Designing an antibody Fv against NADH:ubiquinone oxidoreductase

The target, NADH:ubiquinone oxidoreductase from Pseudomonadaceae: MRTIRYALILVPFFLLANNPAFAGACLIESDDDQLPIRLCQQNMTIPDNLFHDSFCQPQIPERSFSITEVESCPAGAYGVCVGARTEGVGYQQSIYYYSDADDAKYLQVYCEDVSDGEWQVPAQ

The starting heavy (HC) and light (LC) variable domains, each numbered sequentially: VH: QVQLQQSGAELVRPGTSVKMSCKAAGYVSLKRAFGWIKQRPGHGLEWIGDIYPYYDLENYNEKFKVKATLTADTSSVTAYMQLSSLTSEDSAIYYCTREKRRALRYWGQGTLVTVSA VL: DIVMTQSPSSLAMSVGQKVTLSCKSSQSLLFGFFGQYSLAWYQQKPGQSPKMLVYFASTRMSGVPDRFIGSGSGTDFTLTISSVQAEDLADYFCQQYLMFTITFGAGTKLELK

A model of the two together, with the target as the first chain:
């Protein structure tokens, strides 16, 4: 639980504008770790090549990740950061979290304080 | 702009506790953290911890986890820090901060704590 | 824990000289994909509270003079004062905020000749 806080920095975040067509998504999973990571980045406004080459590339030196390109993020997220942004750029994505629901408070703080996104809890 | 007003200086004896306050004024989001920083001459700046009142979330530096207790009152927008089992090593200036994106944007004037035998 | 190492510990300079302060972290401070580094610089004048000058390694706070220039990447960061003024006498601290913990460098004292 204490070490799960490192997962909060694995992916960039960006803020929502209304409803452009999604250009795809990437499912990010840690390979083999005491602390598994499973999240999905849903593209909103990022040019396709930039999304896949830069945004879908976790940058933690001691961790390996499986990155799977999908059309849309799967159901079952316990929380979503809608319209996550990186300061200084207008690009937006939504980030779906599936692993370690005990991190929800920290992820909500990151979503709203750091990424200027909106934290949502999916129905069901 | 945010202004932070900290409580006045404290002269206390070893083995006792002290509780200090930090009141935010101006337009203040409850979703931002109040942070606490210790400064002694020759020891630089030490982060004690922070509290996110809206999220009911506290983060502590492990060094201070037993020494310090962080609380907040959302109605008055006031953060509190209690230091327990005071020793001479706790004599310092204690700053409160308001965080944005984890950077320490706003600083109070500091509360001087003097632990005197 | 991310260790922050500042150098030099103190520096004496004349008004108008260029000053470069170093801050090194024990691991990369990269957050995200566009070179956003979770690194801030603070100035503390004698008898005053610290004041933030720079965040994200290179973004200057509003009201901070143009002579204060933050730069760097990865683990190596600098604060440059392009032409030191008398009012720049202070201690300077770097701070990492990559994760939910915060660490500071030990500081650099800037003195005028």
């Amino acid at each position: 639980m204490r070490t799960i806080r490192y997962a909060l920095i694995l992916v960039p975040f960006f803020l929502l504008a209304n409803n452009p067509a999604f250009a795809g998504a990437c499912l990010i999973e840690s390979d083999d770790d005491q602390l598994p990571i499973r999240l999905c980045q849903q593209n909103m406004t990022i040019p396709d090549n930039l999304f896949h080459d830069s945004f879908c590339q976790p940058q933690i030196p001691e961790r390996s990740f499986s990155i799977t390109e999908v059309e849309s993020c799967p159901a079952g997220a316990y929380g979503v950061c809608v319209g996550a942004r990186t300061e200084g750029v207008g690009y937006q994505q939504s980030i779906y979290y599936y692993s370690d629901a005990d991190d929800a408070k920290y992820l909500q703080v990151y979503c709203e304080d750091v990424s200027d996104g909106e934290w949502q809890v999916p129905a069901q | 702009q945010v202004q932070l007003q900290q409580s006045g200086a404290e002269l206390v004896r070893p083995g006792t506790s002290v509780k200090m306050s930090c009141k935010a004024a101006g337009y203040v989001s409850l979703k931002r953290a109040f942070g606490w920083i210790k400064q002694r001459p020759g020891h630089g700046l030490e982060w004690i911890g922070d509290i996110y009142p809206y999220y009911d979330l506290e983060n502590y530096n492990e060094k201070f986890k037993v020494k310090a207790t962080l609380t907040a009152d959302t109605s008055s927008v006031t953060a509190y820090m209690q230091l327990s089992s005071l020793t001479s090593e706790d004599s310092a200036i204690y700053y409160c901060t308001r965080e944005k994106r984890r950077a320490l944007r706003y600083w109070g004037q500091g509360t001087l704590v003097t632990v005197s035998a | 824990d991310i260790v922050m190492t500042q150098s030099p510990s103190s520096l004496a300079m004349s008004v108008g000289q260029k000053v470069t302060l170093s801050c090194k972290s024990s691991q990369s401070l990269l957050f995200g994909f566009f070179g956003q580094y979770s690194l801030a610089w603070y100035q503390q004048k004698p008898g005053q509270s610290p004041k933030m000058l720079v965040y994200f390694a290179s973004t200057r706070m509003s009201g901070v003079p143009d002579r204060f220039i933050g730069s760097g990447s990865g683990t190596d960061f600098t604060l440059t004062i392009s032409s030191v003024q008398a009012e720049d006498l202070a201690d300077y601290f770097c701070q990492q905020y990559l994760m939910f913990t915060i660490t500071f460098g030990a500081g650099t004292k800037l003195e005028l000749k």

All structures and binding changes described here were predicted by computer, and none was measured in the lab.

1. HC R101K, in CDR-H3, was predicted to come out far ahead of the starting design and was kept. Like arginine, lysine formed salt bridges with target Glu87 and Asp116, hydrogen-bonded to Asp113 and Val114, and packed on Val114. It also packed against Glu87, while HC Asn59 gained a hydrogen bond to target Tyr106. The slimmer cation may have fitted this acidic patch better.

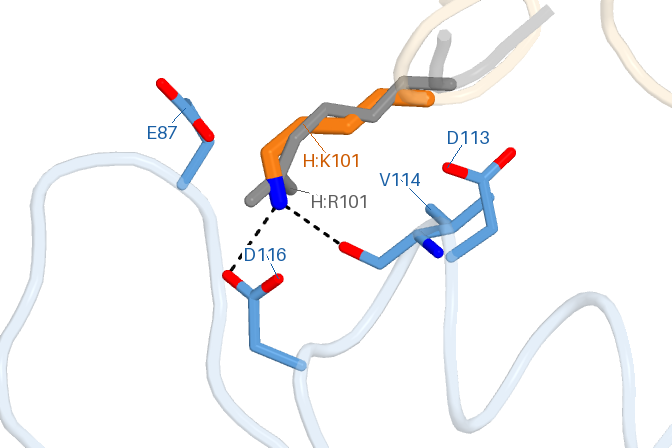
HC R101K, with the old side chain gray, the new one orange, and target Glu87, Asp113, Val114 and Asp116 blue. The close-ups each come from a single predicted structure, whose polar contacts are dashed; the description keeps to bonds found in a majority of the models.

2. The predicted effect of HC Y55K and L57G with LC F33G and F34Y was much weaker binding. No reliable pose emerged. HC Tyr55 and Leu57 had covered the target's Lys105–Glu112 helix, and the LC phenylalanines had touched target Phe55 and Val89. Stripping so much hydrophobic surface plausibly undermined both patches.

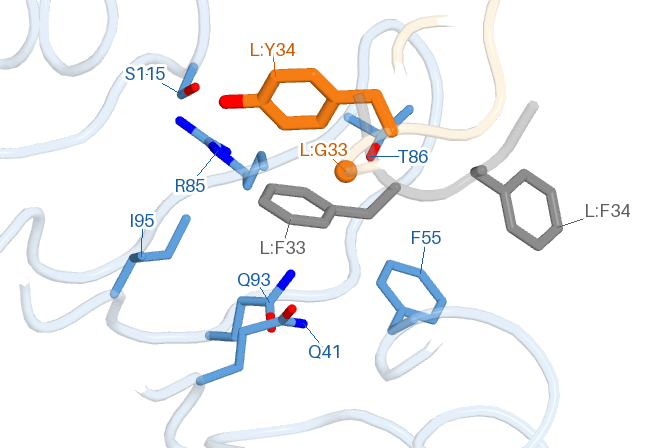
LC F33G and F34Y, laid onto the earlier pose, near target Phe55, Thr86 and Ile95.

3. With HC L57Q and N59D and LC F31I and F34Y in place, predicted binding was far weaker than for the best design so far. The binder could not be placed with confidence. The replaced residues had contacted target Lys105, Tyr106, Tyr110, Val114 and Val89, and no single change could be blamed.

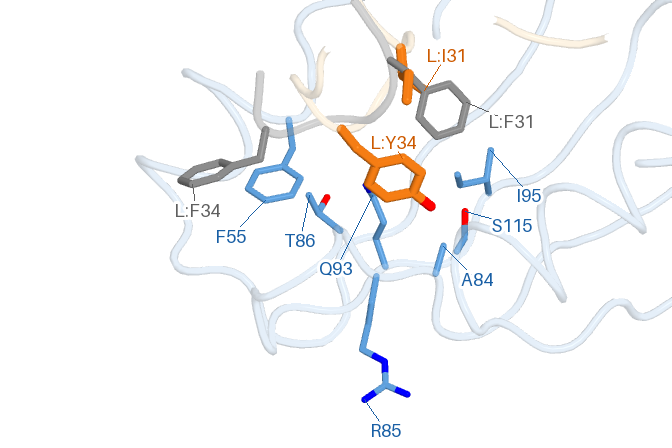
LC F31I and F34Y, laid onto the earlier pose, near target Phe55, Ala84 and Ser115.

4. LC F31N, G32Y and G35K, all in CDR-L1, were expected to beat the best design so far and were carried forward. Asn31 traded packing on target Tyr110 and Val114 for a hydrogen bond to Tyr110. Neither glycine had made steady contact, but Tyr32 packed on target Gln57 and Pro58, and Lys35 lay against Phe55 and hydrogen-bonded to the Ser54 backbone. The pose shifted, and the added contacts probably outweighed those lost.

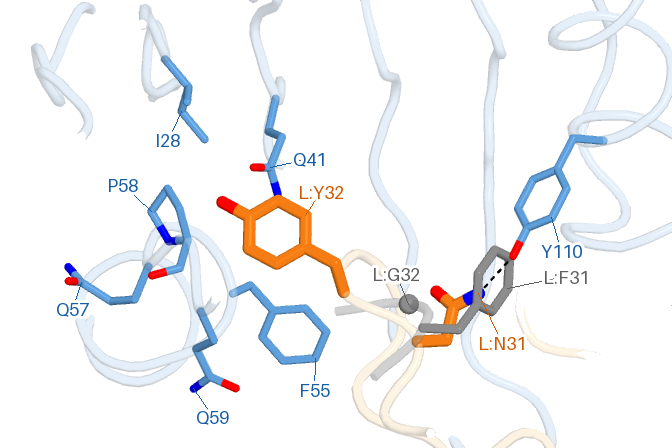
LC F31N and G32Y with target Gln57, Pro58 and Tyr110.

5. LC F33V was predicted to make binding neither stronger nor weaker, and was not kept. Valine retained the backbone hydrogen bond to target Gln93 and the packing on Ile95, but lost Leu39 and Gln41. An aromatic ring appeared dispensable here.

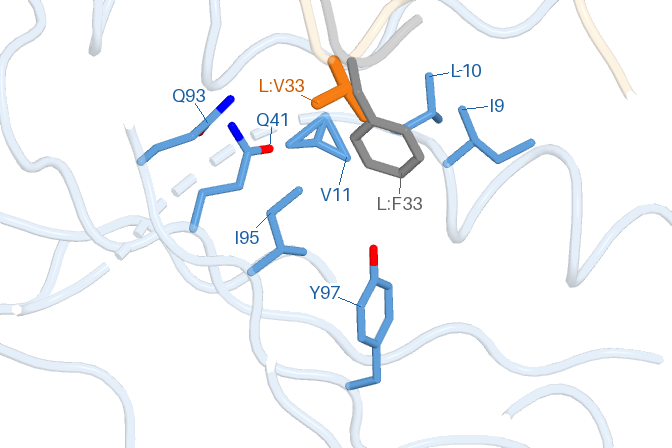
LC F33V with target Gln41, Gln93 and Ile95.

6. With HC L104F and LC F33V and Q36D, modelled binding was stronger, and this variant became the best design so far. LC Val33 packed on target Gln41 and Ile95. LC Asp36 kept glutamine's contact with Thr86 and its hydrogen bond to the Glu87 backbone, while HC 104 made no steady contact before or after. Since F33V alone had been neutral, the gain presumably needed at least one of the other changes.

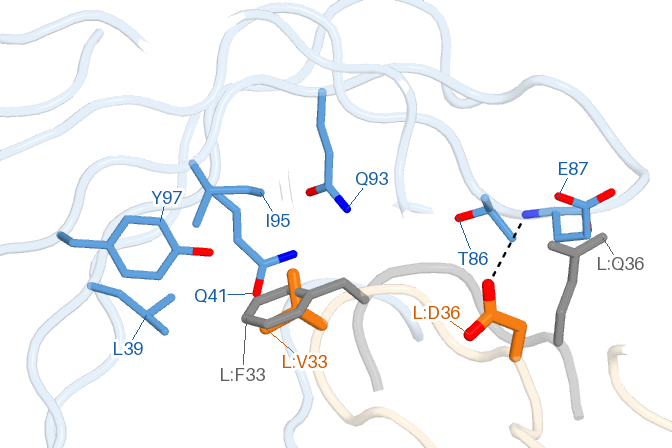
LC F33V and Q36D with target Gln41, Thr86, Glu87 and Ile95.

7. HC K31Y with LC Y32P, F34W and F100P was predicted to fall far behind the best design so far. No dependable pose was found. HC Lys31 had formed a salt bridge with target Glu112, which tyrosine could not replace. The prolines displaced rings that had packed on target Pro58 and Tyr106, among others, and tryptophan may have crowded the site beside Ala84.

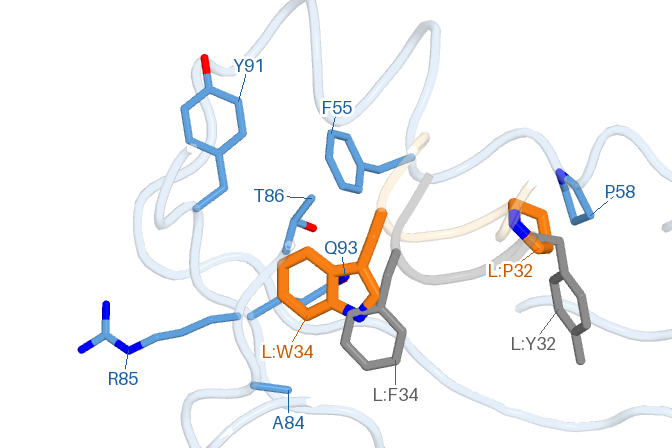
LC Y32P and F34W, laid onto the earlier pose, near target Pro58, Ala84 and Thr86.

8. The expected effect of HC Y52R with LC Y32F, F34Y and F56V was a large loss of binding. HC Arg52 turned a hydrogen bond with target Asp113 into a salt bridge, LC Phe32 and Tyr34 added packing on Ile37 and Ile95 respectively, and LC Val56 still touched Glu87. Elsewhere, HC Asp56 and Lys101 lost backbone hydrogen bonds to target Lys105 and Asp113. The contacts did not readily explain so large a drop.

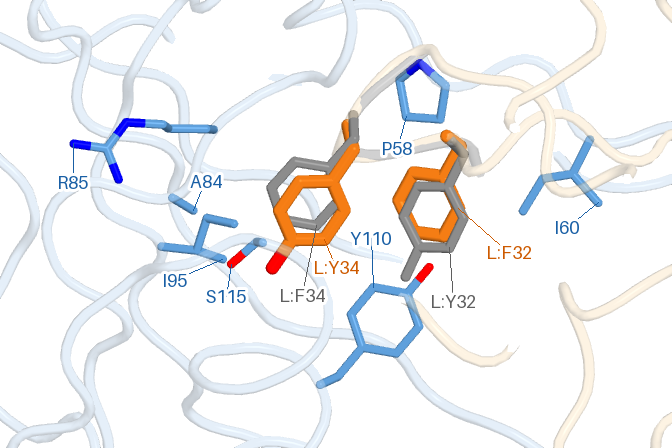
LC Y32F and F34Y with target Pro58, Ile60, Ala84 and Ile95.

9. With HC L57M and LC L30P and F56Y, computed binding was much weaker than for the best design so far. HC Met57 added target Val109 to leucine's contacts, and LC Tyr56 stayed on Glu87, but LC Pro30 lost Gln59. The pose shifted, and LC Tyr32 and Val33 lost packing, suggesting that proline had distorted CDR-L1.

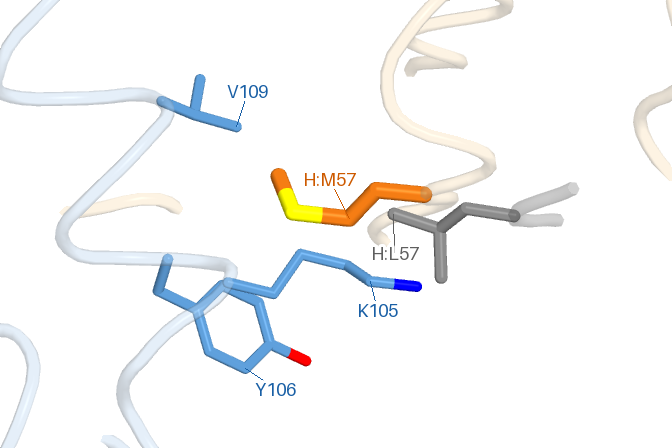
HC L57M with target Lys105, Tyr106 and Val109.

10. LC D36G, S38F and L98W were expected to trail the best design so far. LC Phe38 and Trp98 turned glancing contacts into packing, the former on target Tyr110 and Val114, the latter on Tyr6. However, LC Gly36 gave up Thr86 and the hydrogen bond to Glu87, and in the shifted pose HC Lys101 lost its Glu87 salt bridge. The added bulk apparently did not repay these polar losses.

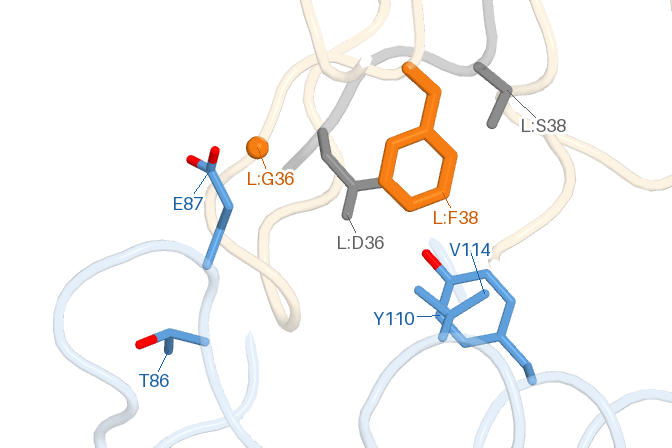
LC D36G and S38F with target Thr86, Glu87, Tyr110 and Val114.

11. The modelled result of HC Y55R with LC V33Y and F56G was far weaker binding. The pose became uncertain. HC Tyr55 had packed on target Gln108 and Val109 and hydrogen-bonded to Glu112, and glycine removed the LC ring resting on Glu87. Size alone seemed a poor explanation at LC 33, where phenylalanine had fitted.

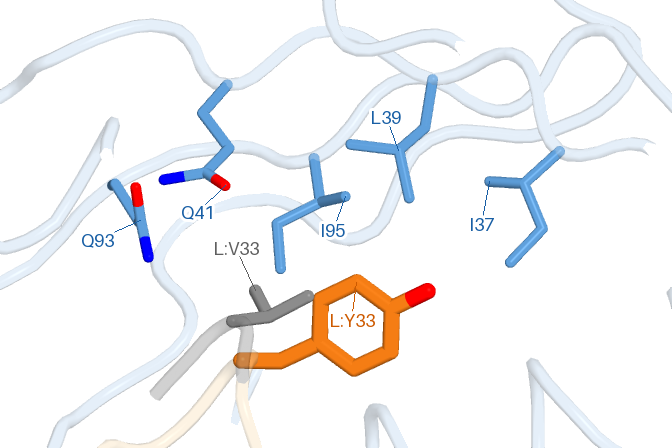
LC V33Y with target Gln41, Gln93 and Ile95.

12. With LC K35Q, F100Y and T101P, predicted binding was much weaker than for the best design so far. Gln35 kept the backbone hydrogen bond to target Ser54 but lost the one to Gln57. In a shifted pose, Tyr100 no longer packed on target Tyr106 and Val109. Its hydroxyl or the neighboring proline, which made no steady contact, may have unseated CDR-L3.

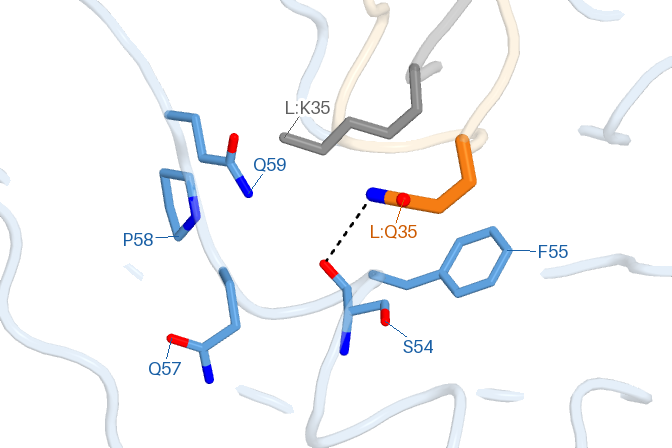
LC K35Q with target Ser54, Phe55 and Gln57.

13. HC V28I and K100L with LC F34L and M61A were predicted to come out ahead of the best design so far and were retained. LC Leu34 kept the packing on target Ala84 and the backbone hydrogen bond to Thr86, but lost Tyr110 and Ser115. HC 100 still only grazed target Asp113, and the other positions made no steady contact. HC Tyr52 gained packing on Asp113, but the contacts left the improvement largely unexplained.

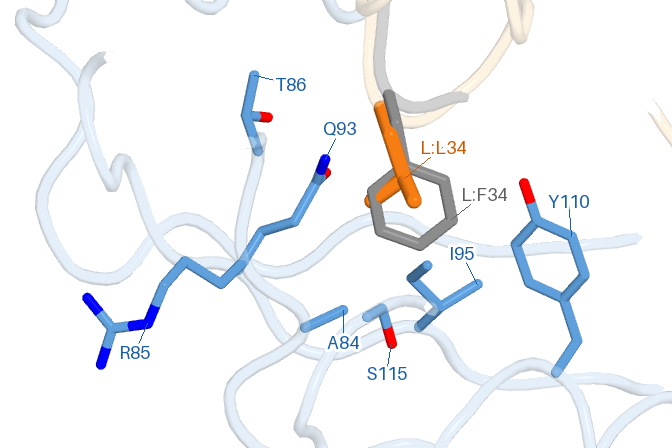
LC F34L with target Ala84, Thr86, Tyr110 and Ser115.

14. The predicted effect of HC K31R and K101D with LC L34I was much weaker binding. No trustworthy pose remained. The first and last changes were conservative, at positions facing target Glu112 and Ala84. K101D put a negative charge where lysine had bridged target Glu87 and Asp116, making repulsion the likeliest cause.

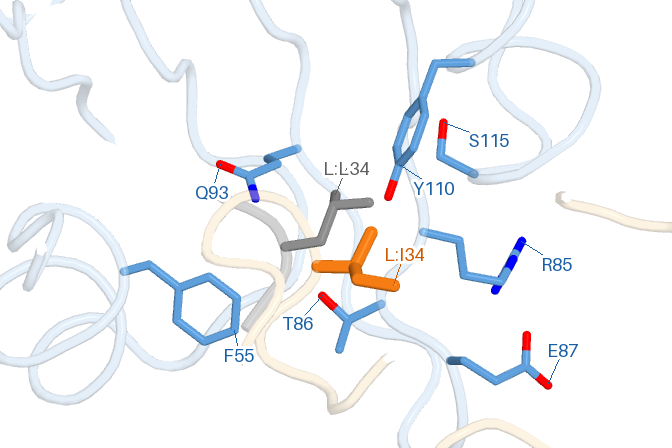
LC L34I, laid onto the earlier pose, near target Arg85, Thr86 and Tyr110.

Variant 13 was the best overall, with a confident modelled interface and predicted binding far stronger than at the start. It carried HC V28I, K100L, R101K and L104F, and LC F31N, G32Y, F33V, F34L, G35K, Q36D and M61A.

Its sequence: VH: QVQLQQSGAELVRPGTSVKMSCKAAGYISLKRAFGWIKQRPGHGLEWIGDIYPYYDLENYNEKFKVKATLTADTSSVTAYMQLSSLTSEDSAIYYCTRELKRAFRYWGQGTLVTVSA VL: DIVMTQSPSSLAMSVGQKVTLSCKSSQSLLNYVLKDYSLAWYQQKPGQSPKMLVYFASTRASGVPDRFIGSGSGTDFTLTISSVQAEDLADYFCQQYLMFTITFGAGTKLELK

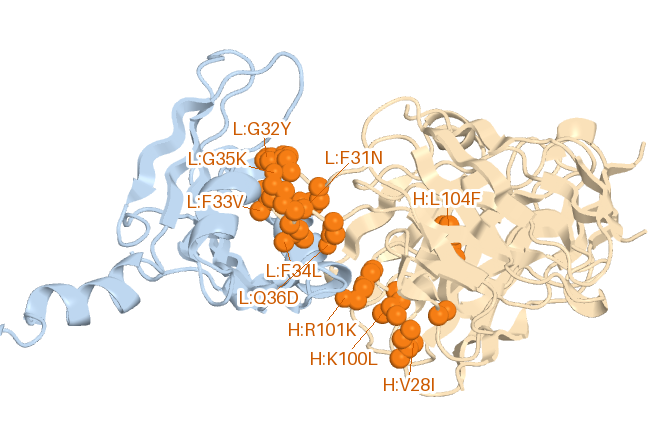
The final complex, with the target pale blue, the binder pale orange, and side chains that differ from the start as orange spheres.

The predictions favored positive charges facing the target's acidic residues: HC Lys31 at Glu112, HC Arg32 at Asp113, and HC 101 at Glu87 and Asp116, where lysine clearly beat arginine. They also favored aromatic or aliphatic cover for the Lys105–Tyr110 stretch of helix, supplied by HC Tyr52, Tyr55 and Leu57 and LC Phe100.

In CDR-L1, the favored combination placed Asn31 at target Tyr110, Tyr32 on Pro58 and Ile60, and Lys35 along Ser54–Gln59. Modest hydrophobic side chains sufficed at LC 33 and 34, whose backbones bonded to target Gln93 and Thr86, while LC Asp36 and Phe56 held Glu87.

The predictions argued against an acid at HC 101, cations at HC 52 or 55, tyrosine or tryptophan at LC 34, prolines in CDR-L1 or CDR-L3, and glycine in place of a contacting side chain. Each appeared only alongside other changes, so these cautions remained inferences.